# Substitutions in an antibody against a RelE/StbE toxin

A single tryptophan, the only one in the target, lies on a strand beside a helix where acidic side chains alternate with leucines and alanines. The target is a RelE/StbE family addiction module toxin from Pseudomonadota, and the binder is an antibody Fv. All structures and outcomes here come from computational predictions assessed at the interface, not from experiments.

Target sequence: MKRLQWDDRALADLEDIATYLAADSPNAARRVVGDIRAVALLLETSPLFGRKTSKPLVRKLVLFRRPYILTYAVEGDEVRILSVIHQRRNRH

Starting antibody: VH: EVQLVESGGGLVKPGGSLKLSCAASGFNITFSRLSWVRQSPEKRLEWVATIIIFLEAIYYPDSVKGRFTISRDNAKNTLYLQMSSLRSDDTAIYYCTRLRLGRDFRFYWGQGTILTVSS VL: DIVVTQSPKFMSTSAGDRVSITCKARQDISDSLNWYQQKPGQSPKLLIYRASNRHTGVPDRFTGSGSGTDFTLTISSVQSEDVADYFCQQYYNHQLTFGAGTKLELK

Predicted structure:
Amino acid sequence: MKRLQWDDRALADLEDIATYLAADSPNAARRVVGDIRAVALLLETSPLFGRKTSKPLVRKLVLFRRPYILTYAVEGDEVRILSVIHQRRNRH
Amino acid sequence: EVQLVESGGGLVKPGGSLKLSCAASGFNITFSRLSWVRQSPEKRLEWVATIIIFLEAIYYPDSVKGRFTISRDNAKNTLYLQMSSLRSDDTAIYYCTRLRLGRDFRFYWGQGTILTVSS
Amino acid sequence: DIVVTQSPKFMSTSAGDRVSITCKARQDISDSLNWYQQKPGQSPKLLIYRASNRHTGVPDRFTGSGSGTDFTLTISSVQSEDVADYFCQQYYNHQLTFGAGTKLELK
């Protein structure tokens, strides 16, 4: 079981998401941030769930039915959430 | 307007306990990263507790771990610091702070409340 | 805990001089470092965030630089109102640790 950590960039991403959504609906902001947190917690027991990337030890996980991508690193006993990115900005 | 107002400071004997309050206004603490920071008579600044409410995460430095407890009441929009086993070196001004890391980066300090631990 | 070491502890200078204050972290903290100014009887006030970004209302003479382990606050032309205590503060890994502070005085 890995320890979950949040990089400052990922925390900043979450604060931005919560602030943006809360301007229209505080309840929607709570639900979305809660879903992101719940998915991140699953990585403590299933750290390899996300897809590998070109960077060593770094994986991406697309949230189910939410337009967000978690980027995270697995190293030693730690899973570190590196960023939370809105999926629209990552479309090619 | 964002405001943080601390209260509950006072004079306590070594080994005593005290609970500080921080009344927040102008924002919802539920989506916030909040901390208690103290400043000694020698002007040294020391972080003593952090809560990231939307992550349900709490952090303490070793100097106060096991003696201090950070908590909140979301309905009252209020942050607390329960302190126990107080020592003379806990004497300080205690500030409630909010650090917002996003694109709208902000840092807020309250006015502080004074704790004196003296026999 | 991530230790940051701030120097100098005291600085005495003349108005118009250029001064620098340094902060060193024991490990790479990227740009997760802020600078604060504190005047007597007041709470600390944010000057620089994320190592190099000037906070709203902060005069152009205040400049932050560095990343990783070595950080510098520079005041290009010291004014009389800049007499204060200055602190660096890191916020990497949910820890908040402060430098010991620098007292700036005018001669």

Antibody residues are marked HC (heavy chain) or LC (light chain), and numbering is sequential along each chain. Each variant is compared with the parent, the best design up to that point.

## HC F31D + HC G102K

HC F31, in CDR-H1, packs against target A18, A29 and R30, while HC G102, in CDR-H3, grazes target A12. Predicted affinity falls with this pair, and the model cannot place the antibody with confidence. Aspartate is a poor match for an alanine-lined surface, and lysine adds bulk where there was no side chain, so either could be responsible.

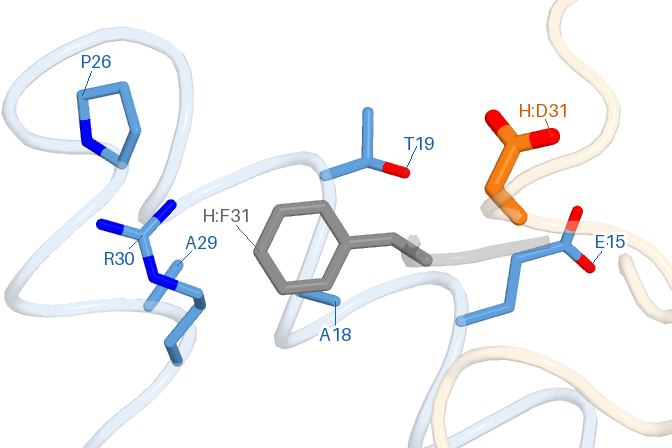
HC F31D near target A18, A29 and R30, with the old side chain in gray, the new one in orange and target residues in blue. Each close-up shows one of several predicted models, with close polar atoms joined by dashes; the text follows the consensus of the predictions, so the two can differ.

## HC G102P + LC H94E

Alongside the glycine's light touch on target A12, LC H94 in CDR-L3 hydrogen bonds to the backbone of target W6 and rests on target L11. The combination is predicted to be strongly deleterious, and no reliable pose emerges. Proline may distort the loop, and glutamate may be costly beside a leucine on an already acidic surface.

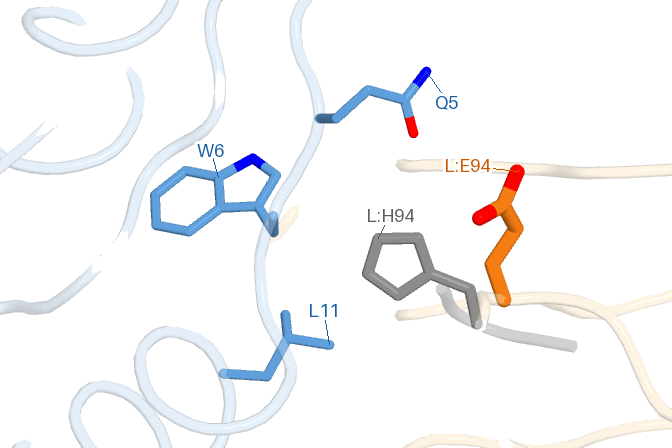
LC H94E with target Q5, W6 and L11.

## HC L101F + LC Y92T

HC L101, in CDR-H3, lies against target D8, whereas LC Y92, in CDR-L3, has no lasting contact. Predicted affinity is essentially unchanged, so the parent stays. Phenylalanine meets the same aspartate and threonine stays clear of the target, which fits the flat result.

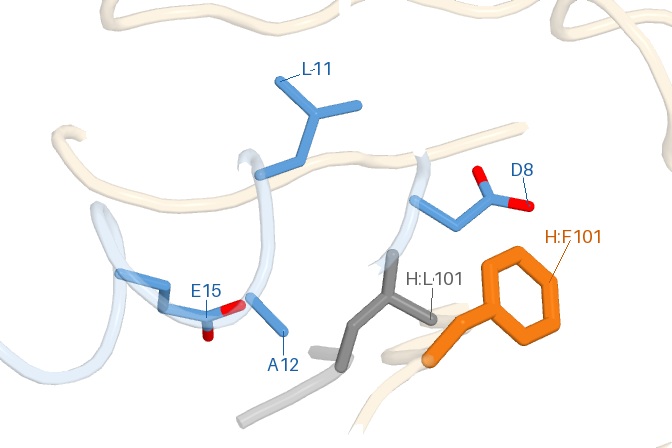
HC L101F with target D8, L11, A12 and E15.

## LC L96W

LC L96 belongs to CDR-L3 but makes no consistent contact with the target. The substitution is predicted to be neutral and is not kept. Even tryptophan fails to engage the target from here, so its extra surface apparently goes unused.

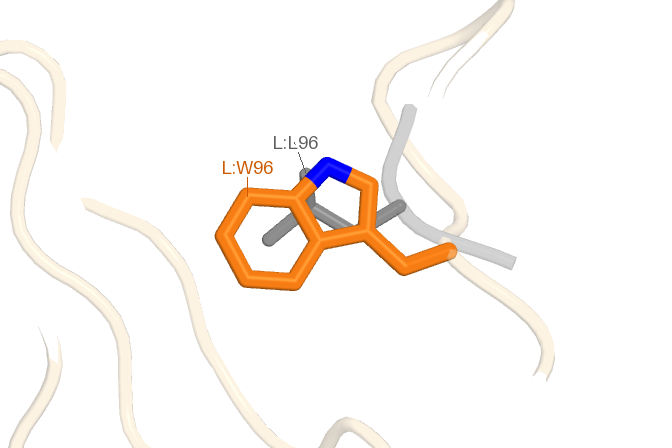
LC L96W, with no target residue near enough to draw.

## HC L99F

HC L99, in CDR-H3, only brushes target E15. Predicted affinity rises, and this variant becomes the parent. The phenylalanine has no stable target contact, so direct interactions do not explain the gain. It might support the loop's shape from within the antibody.

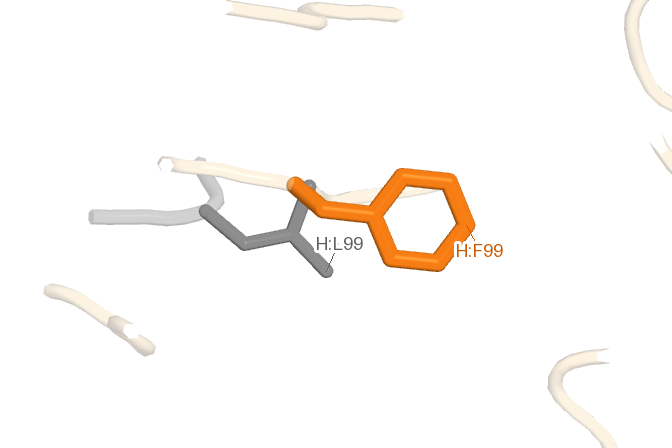
HC L99F, with no target residue within drawing range.

## HC T30D + HC F54Y

HC T30, in CDR-H1, does not engage the target. HC F54, in CDR-H2, sits on a hydrophobic patch formed by target L11, L14 and V33. The pair is predicted to be beneficial, and both substitutions are carried forward.

HC D30 forms a salt bridge with target R30. HC Y54 keeps the hydrophobic contacts and also packs against and hydrogen bonds to target E15, while HC L55 recovers a backbone hydrogen bond to target R37 seen in the starting design. Tyrosine plausibly suits a greasy patch with an acidic rim because it offers both a ring and a hydroxyl. The two substitutions arrive together, however, so neither can claim the gain alone.

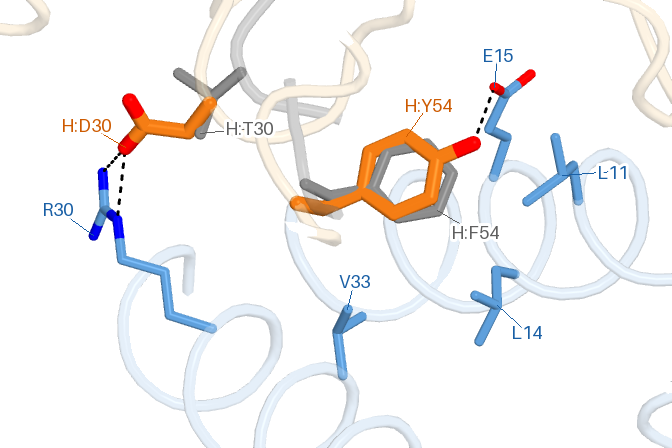
HC F54Y + HC T30D with target L11, L14, E15, R30 and V33.

## HC D104E + LC N93E

HC D104, in CDR-H3, has no regular partner on the target, and LC N93, in CDR-L3, hydrogen bonds to target R80. Here predicted affinity falls. HC E104 remains out of contact. LC E93 forms a salt bridge with target R80 but also approaches target E78, and HC R33 loses its packing on target L11. Repulsion from the neighboring glutamate may outweigh the new ion pair.

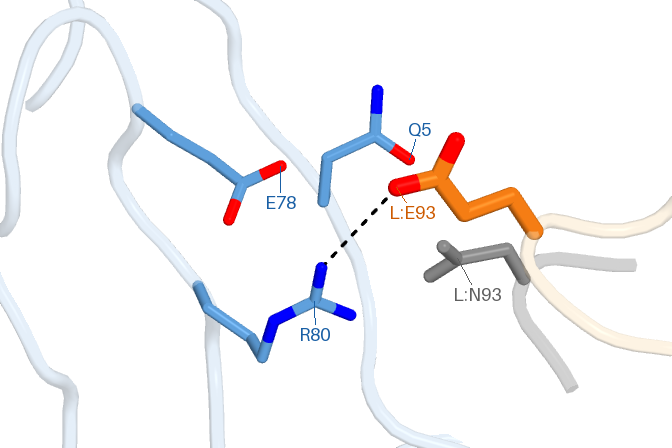
LC N93E with target Q5, E78 and R80.

## HC Y54A + HC L55V

HC Y54 covers target L11, L14, E15 and V33. Its neighbor HC L55 packs on target W6, L11 and R37, with a backbone hydrogen bond to the arginine. Shortening both is predicted to be deleterious.

Alanine merely skims target L14, V33 and R37, and the hydrogen bond to target E15 disappears. Valine keeps most of the leucine's contacts but no longer packs on target R37. HC I52 takes up contact with target L11 as HC R33 loses it. The likely cost is a less completely covered hydrophobic patch.

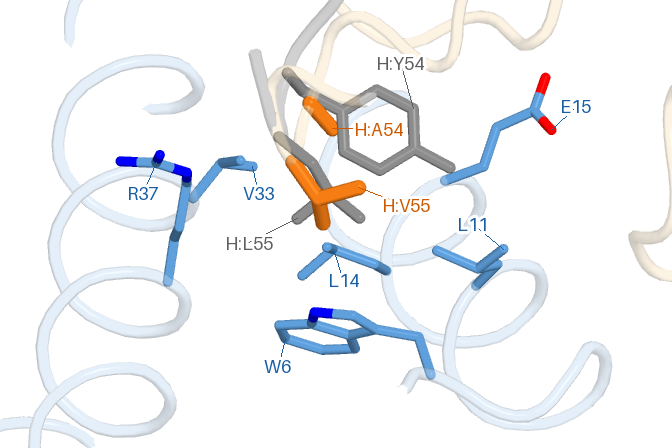
HC L55V + HC Y54A with target W6, L11, L14, E15, V33 and R37.

## HC Y54H + HC G102N

This variant replaces the tyrosine that spans the hydrophobic patch and bonds to target E15, along with the glycine beside target A12. Predicted affinity drops below the parent's.

HC H54 packs only on target L14. HC N102 rests on target A12 and hydrogen bonds to target D16, and further contacts appear, including a salt bridge from HC R98 to target E15. These additions may not repay the coverage lost with a smaller, more polar ring, although replacing the glycine could carry its own cost.

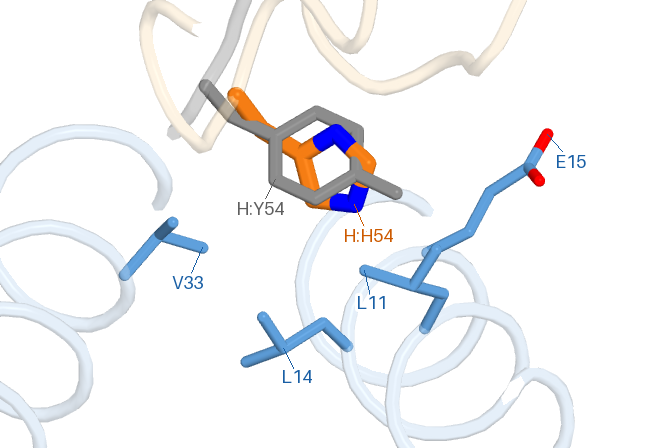
HC Y54H with target L11, L14, E15 and V33.

## LC Y92K

In the current parent, LC Y92 makes glancing contact with target R80. Lysine is predicted to be neutral and is not adopted. It finds no stable partner, while HC L101 gains packing on target A12 and HC R33 loses it on target L11. Together with the earlier threonine, this suggests a tolerant position.

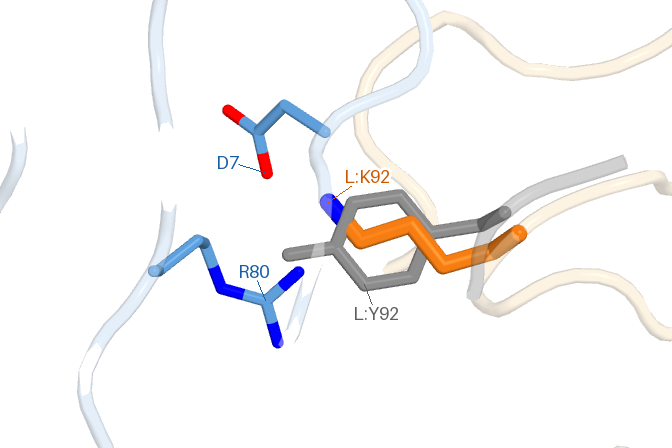
LC Y92K with target D7 and R80.

## HC R103F

HC R103, in CDR-H3, just reaches target D16. Predicted affinity holds level, and the arginine is retained. Phenylalanine makes no persistent contact, so little seems to be lost or gained in this parent.

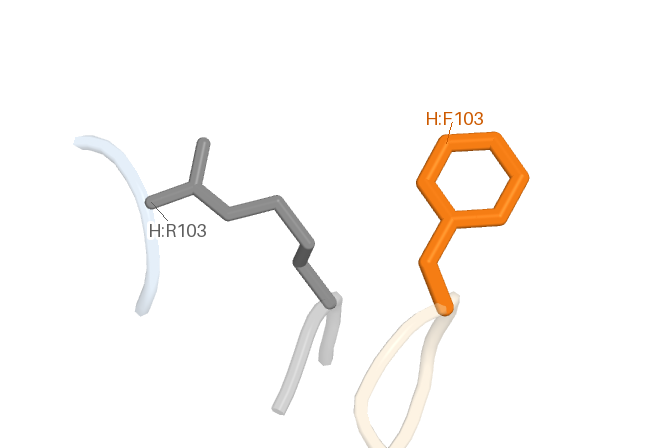
HC R103F, with the old binder laid onto the new pose and no target residue close enough to draw.

## LC H94V

LC H94 still bonds to the backbone of target W6 and packs on target L11. The substitution is predicted to be neutral, leaving the parent in place. Valine only grazes target Q5, W6 and L11, and HC Y54 loses contact with that leucine. Meanwhile HC F31, HC I52 and HC L55 gain packing on target A22, L11 and L14, respectively, which may compensate. The histidine's hydrogen bond looks dispensable, so its loss alone is unlikely to explain the earlier glutamate variant.

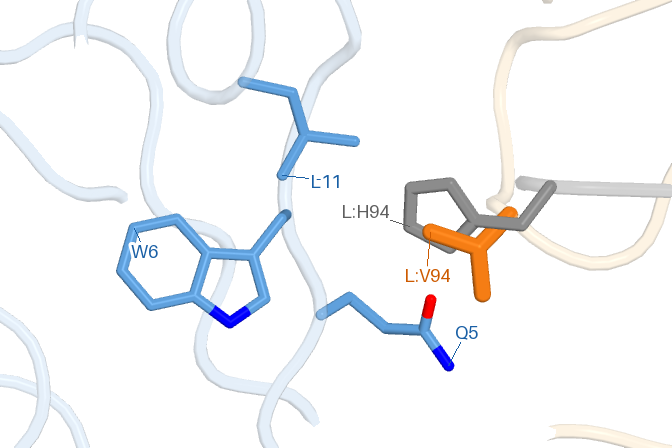
LC H94V with target Q5, W6 and L11.

## HC R33N + HC L101E

HC R33, in CDR-H1, forms salt bridges with target D8 and E15 and packs on target L11. HC L101 also lies against target D8. Predicted affinity falls sharply.

Asparagine barely reaches target L11 and E15, and the new glutamate grazes target E15. A few packing contacts appear elsewhere, but both of the arginine's salt bridges are gone. Removing a positive charge while adding a negative one is probably a poor trade against this acidic helix.

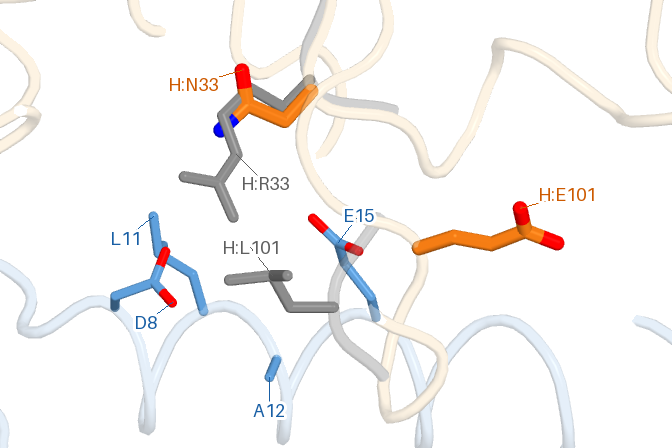
HC R33N + HC L101E with target D8, L11, A12 and E15.

## HC R33K + HC L55N

The arginine linking target D8 and E15 changes here together with the leucine that touches target W6, L11 and R37. The result is predicted to be deleterious.

Lysine keeps only the salt bridge to target D8, and asparagine keeps only packing on target R37. HC Y54 also lets go of target E15, which HC F31 and HC S32 now contact. Arginine's broad guanidinium group may span two acids better than lysine can, but the polar residue on the hydrophobic patch could equally explain the loss.

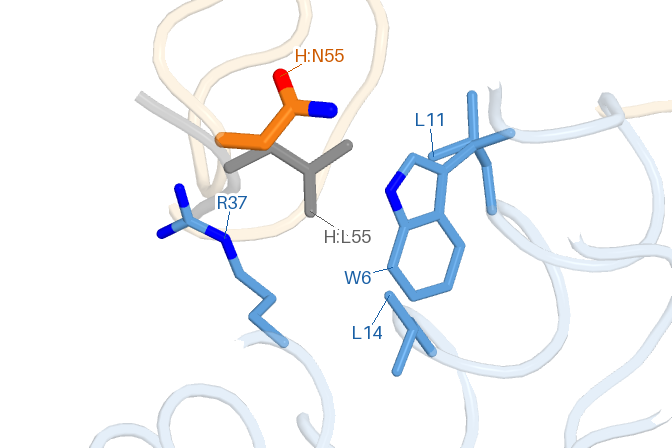
HC L55N with target W6, L11, L14 and R37.

## HC L101F + LC S32E

HC L101 packs on target D8, and LC S32, in CDR-L1, has no steady contact. Predicted affinity rises, making this the new parent.

The phenylalanine only skims target D8, and the glutamate sits near the like charge of target D7, so neither contact explains the improvement. HC R100 gains packing on target A12, hinting at a shift in CDR-H3. HC L101F appeared earlier in a neutral variant, but with a different partner and parent, so the credit remains unassigned.

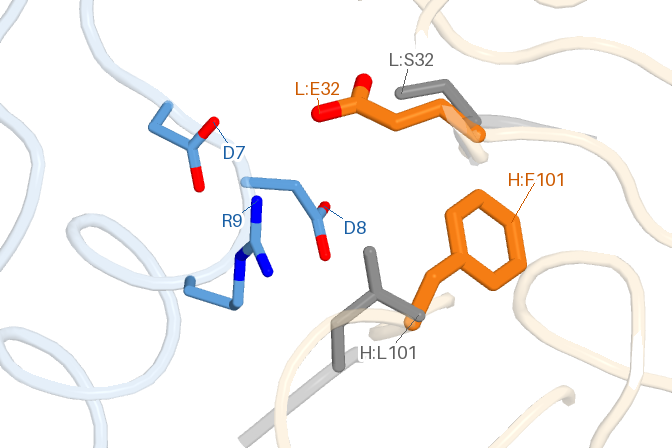
HC L101F + LC S32E near target D7, D8 and R9, with the old binder laid onto the new pose.

## HC F31L

HC F31 continues to lie against target A18, A29 and R30. With leucine, predicted affinity falls. The smaller side chain packs on target R30 and V33 rather than the alanines, and HC R100 loses its salt bridge with target E15. A flat ring probably fills this shallow surface better.

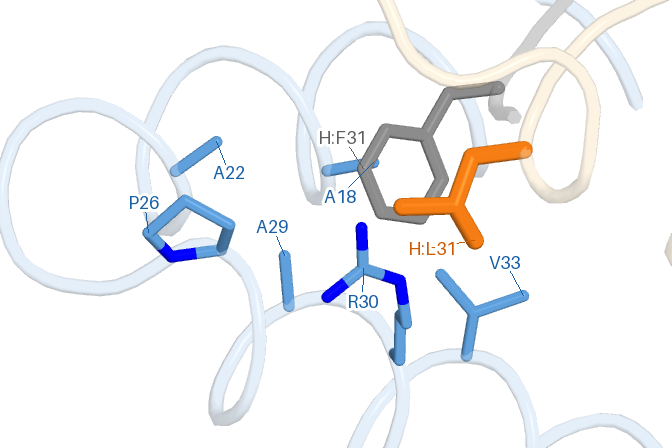
HC F31L with target A18, A22, P26, A29, R30 and V33.

## HC F31L + HC R100I

The same phenylalanine, resting on target A18, A29 and R30, is replaced together with HC R100. This CDR-H3 arginine forms salt bridges with target E15 and D16, packs on target A12 and hydrogen bonds to its backbone. The pair is predicted to be strongly deleterious.

Leucine now touches all of the ring's partners plus target V33, but isoleucine barely meets target E15. Other contacts shift too, and HC L55 loses its hydrogen bond to target R37. Because the drop exceeds that of HC F31L alone, losing the arginine's charge pairing likely adds to the damage.

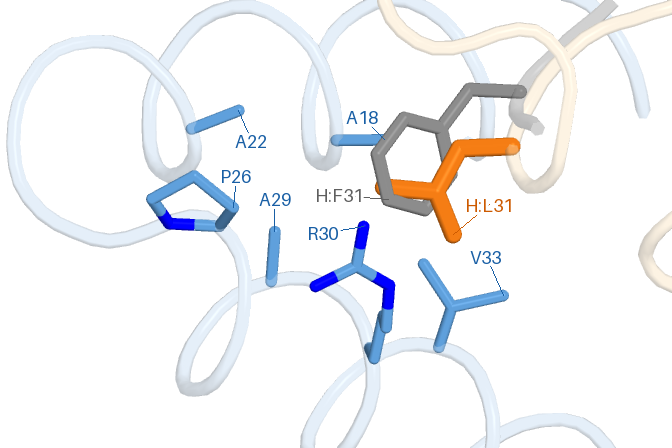
HC F31L in the double variant, with target A18, A22, P26, A29, R30 and V33.

## The resulting antibody

The best design carries HC T30D + HC F54Y + HC L99F + HC L101F + LC S32E. Its predicted affinity is far above that of the starting antibody, and its interface is modelled with confidence.

Final antibody: VH: EVQLVESGGGLVKPGGSLKLSCAASGFNIDFSRLSWVRQSPEKRLEWVATIIIYLEAIYYPDSVKGRFTISRDNAKNTLYLQMSSLRSDDTAIYYCTRFRFGRDFRFYWGQGTILTVSS VL: DIVVTQSPKFMSTSAGDRVSITCKARQDISDELNWYQQKPGQSPKLLIYRASNRHTGVPDRFTGSGSGTDFTLTISSVQSEDVADYFCQQYYNHQLTFGAGTKLELK

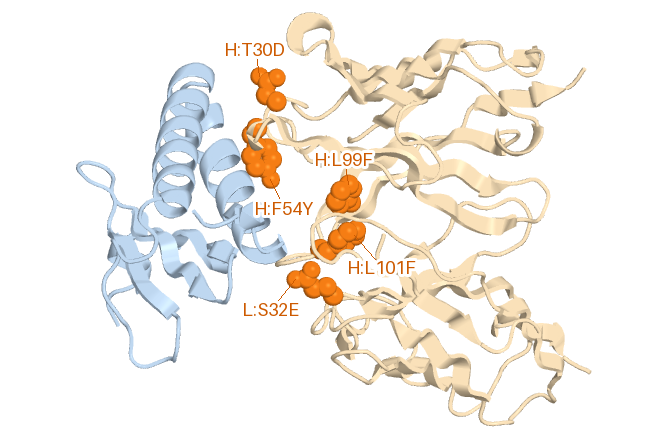
The whole final complex, with the target in pale blue, the antibody in pale orange and side chains that differ from the start as orange spheres.

## What this target wants

The predictions favor arginines facing the acidic helix: HC R33 for target D8 and E15, and HC R100 for target E15 and D16. They also favor broad hydrophobic coverage, with HC F31 over target A18 and A29, HC Y54 over target L11, L14 and V33, and HC L55 beside target W6. At the edges, HC D30 pairs with target R30, and uncharged LC N93 bonds to target R80 without bringing an acid near target E78.

Phenylalanine is favored at HC 99, and the pair HC F101 and LC E32 is favored too, for reasons the contacts leave open. LC 92, LC 96 and HC 103 tolerate the substitutions tried, and LC 94 accepts valine. Glycine is the cautious choice at HC 102, since every replacement came in a poorer double variant.

The predictions discourage shrinking the hydrophobic side chains or making them polar, removing either central arginine, and pursuing a salt bridge without checking the charges around it.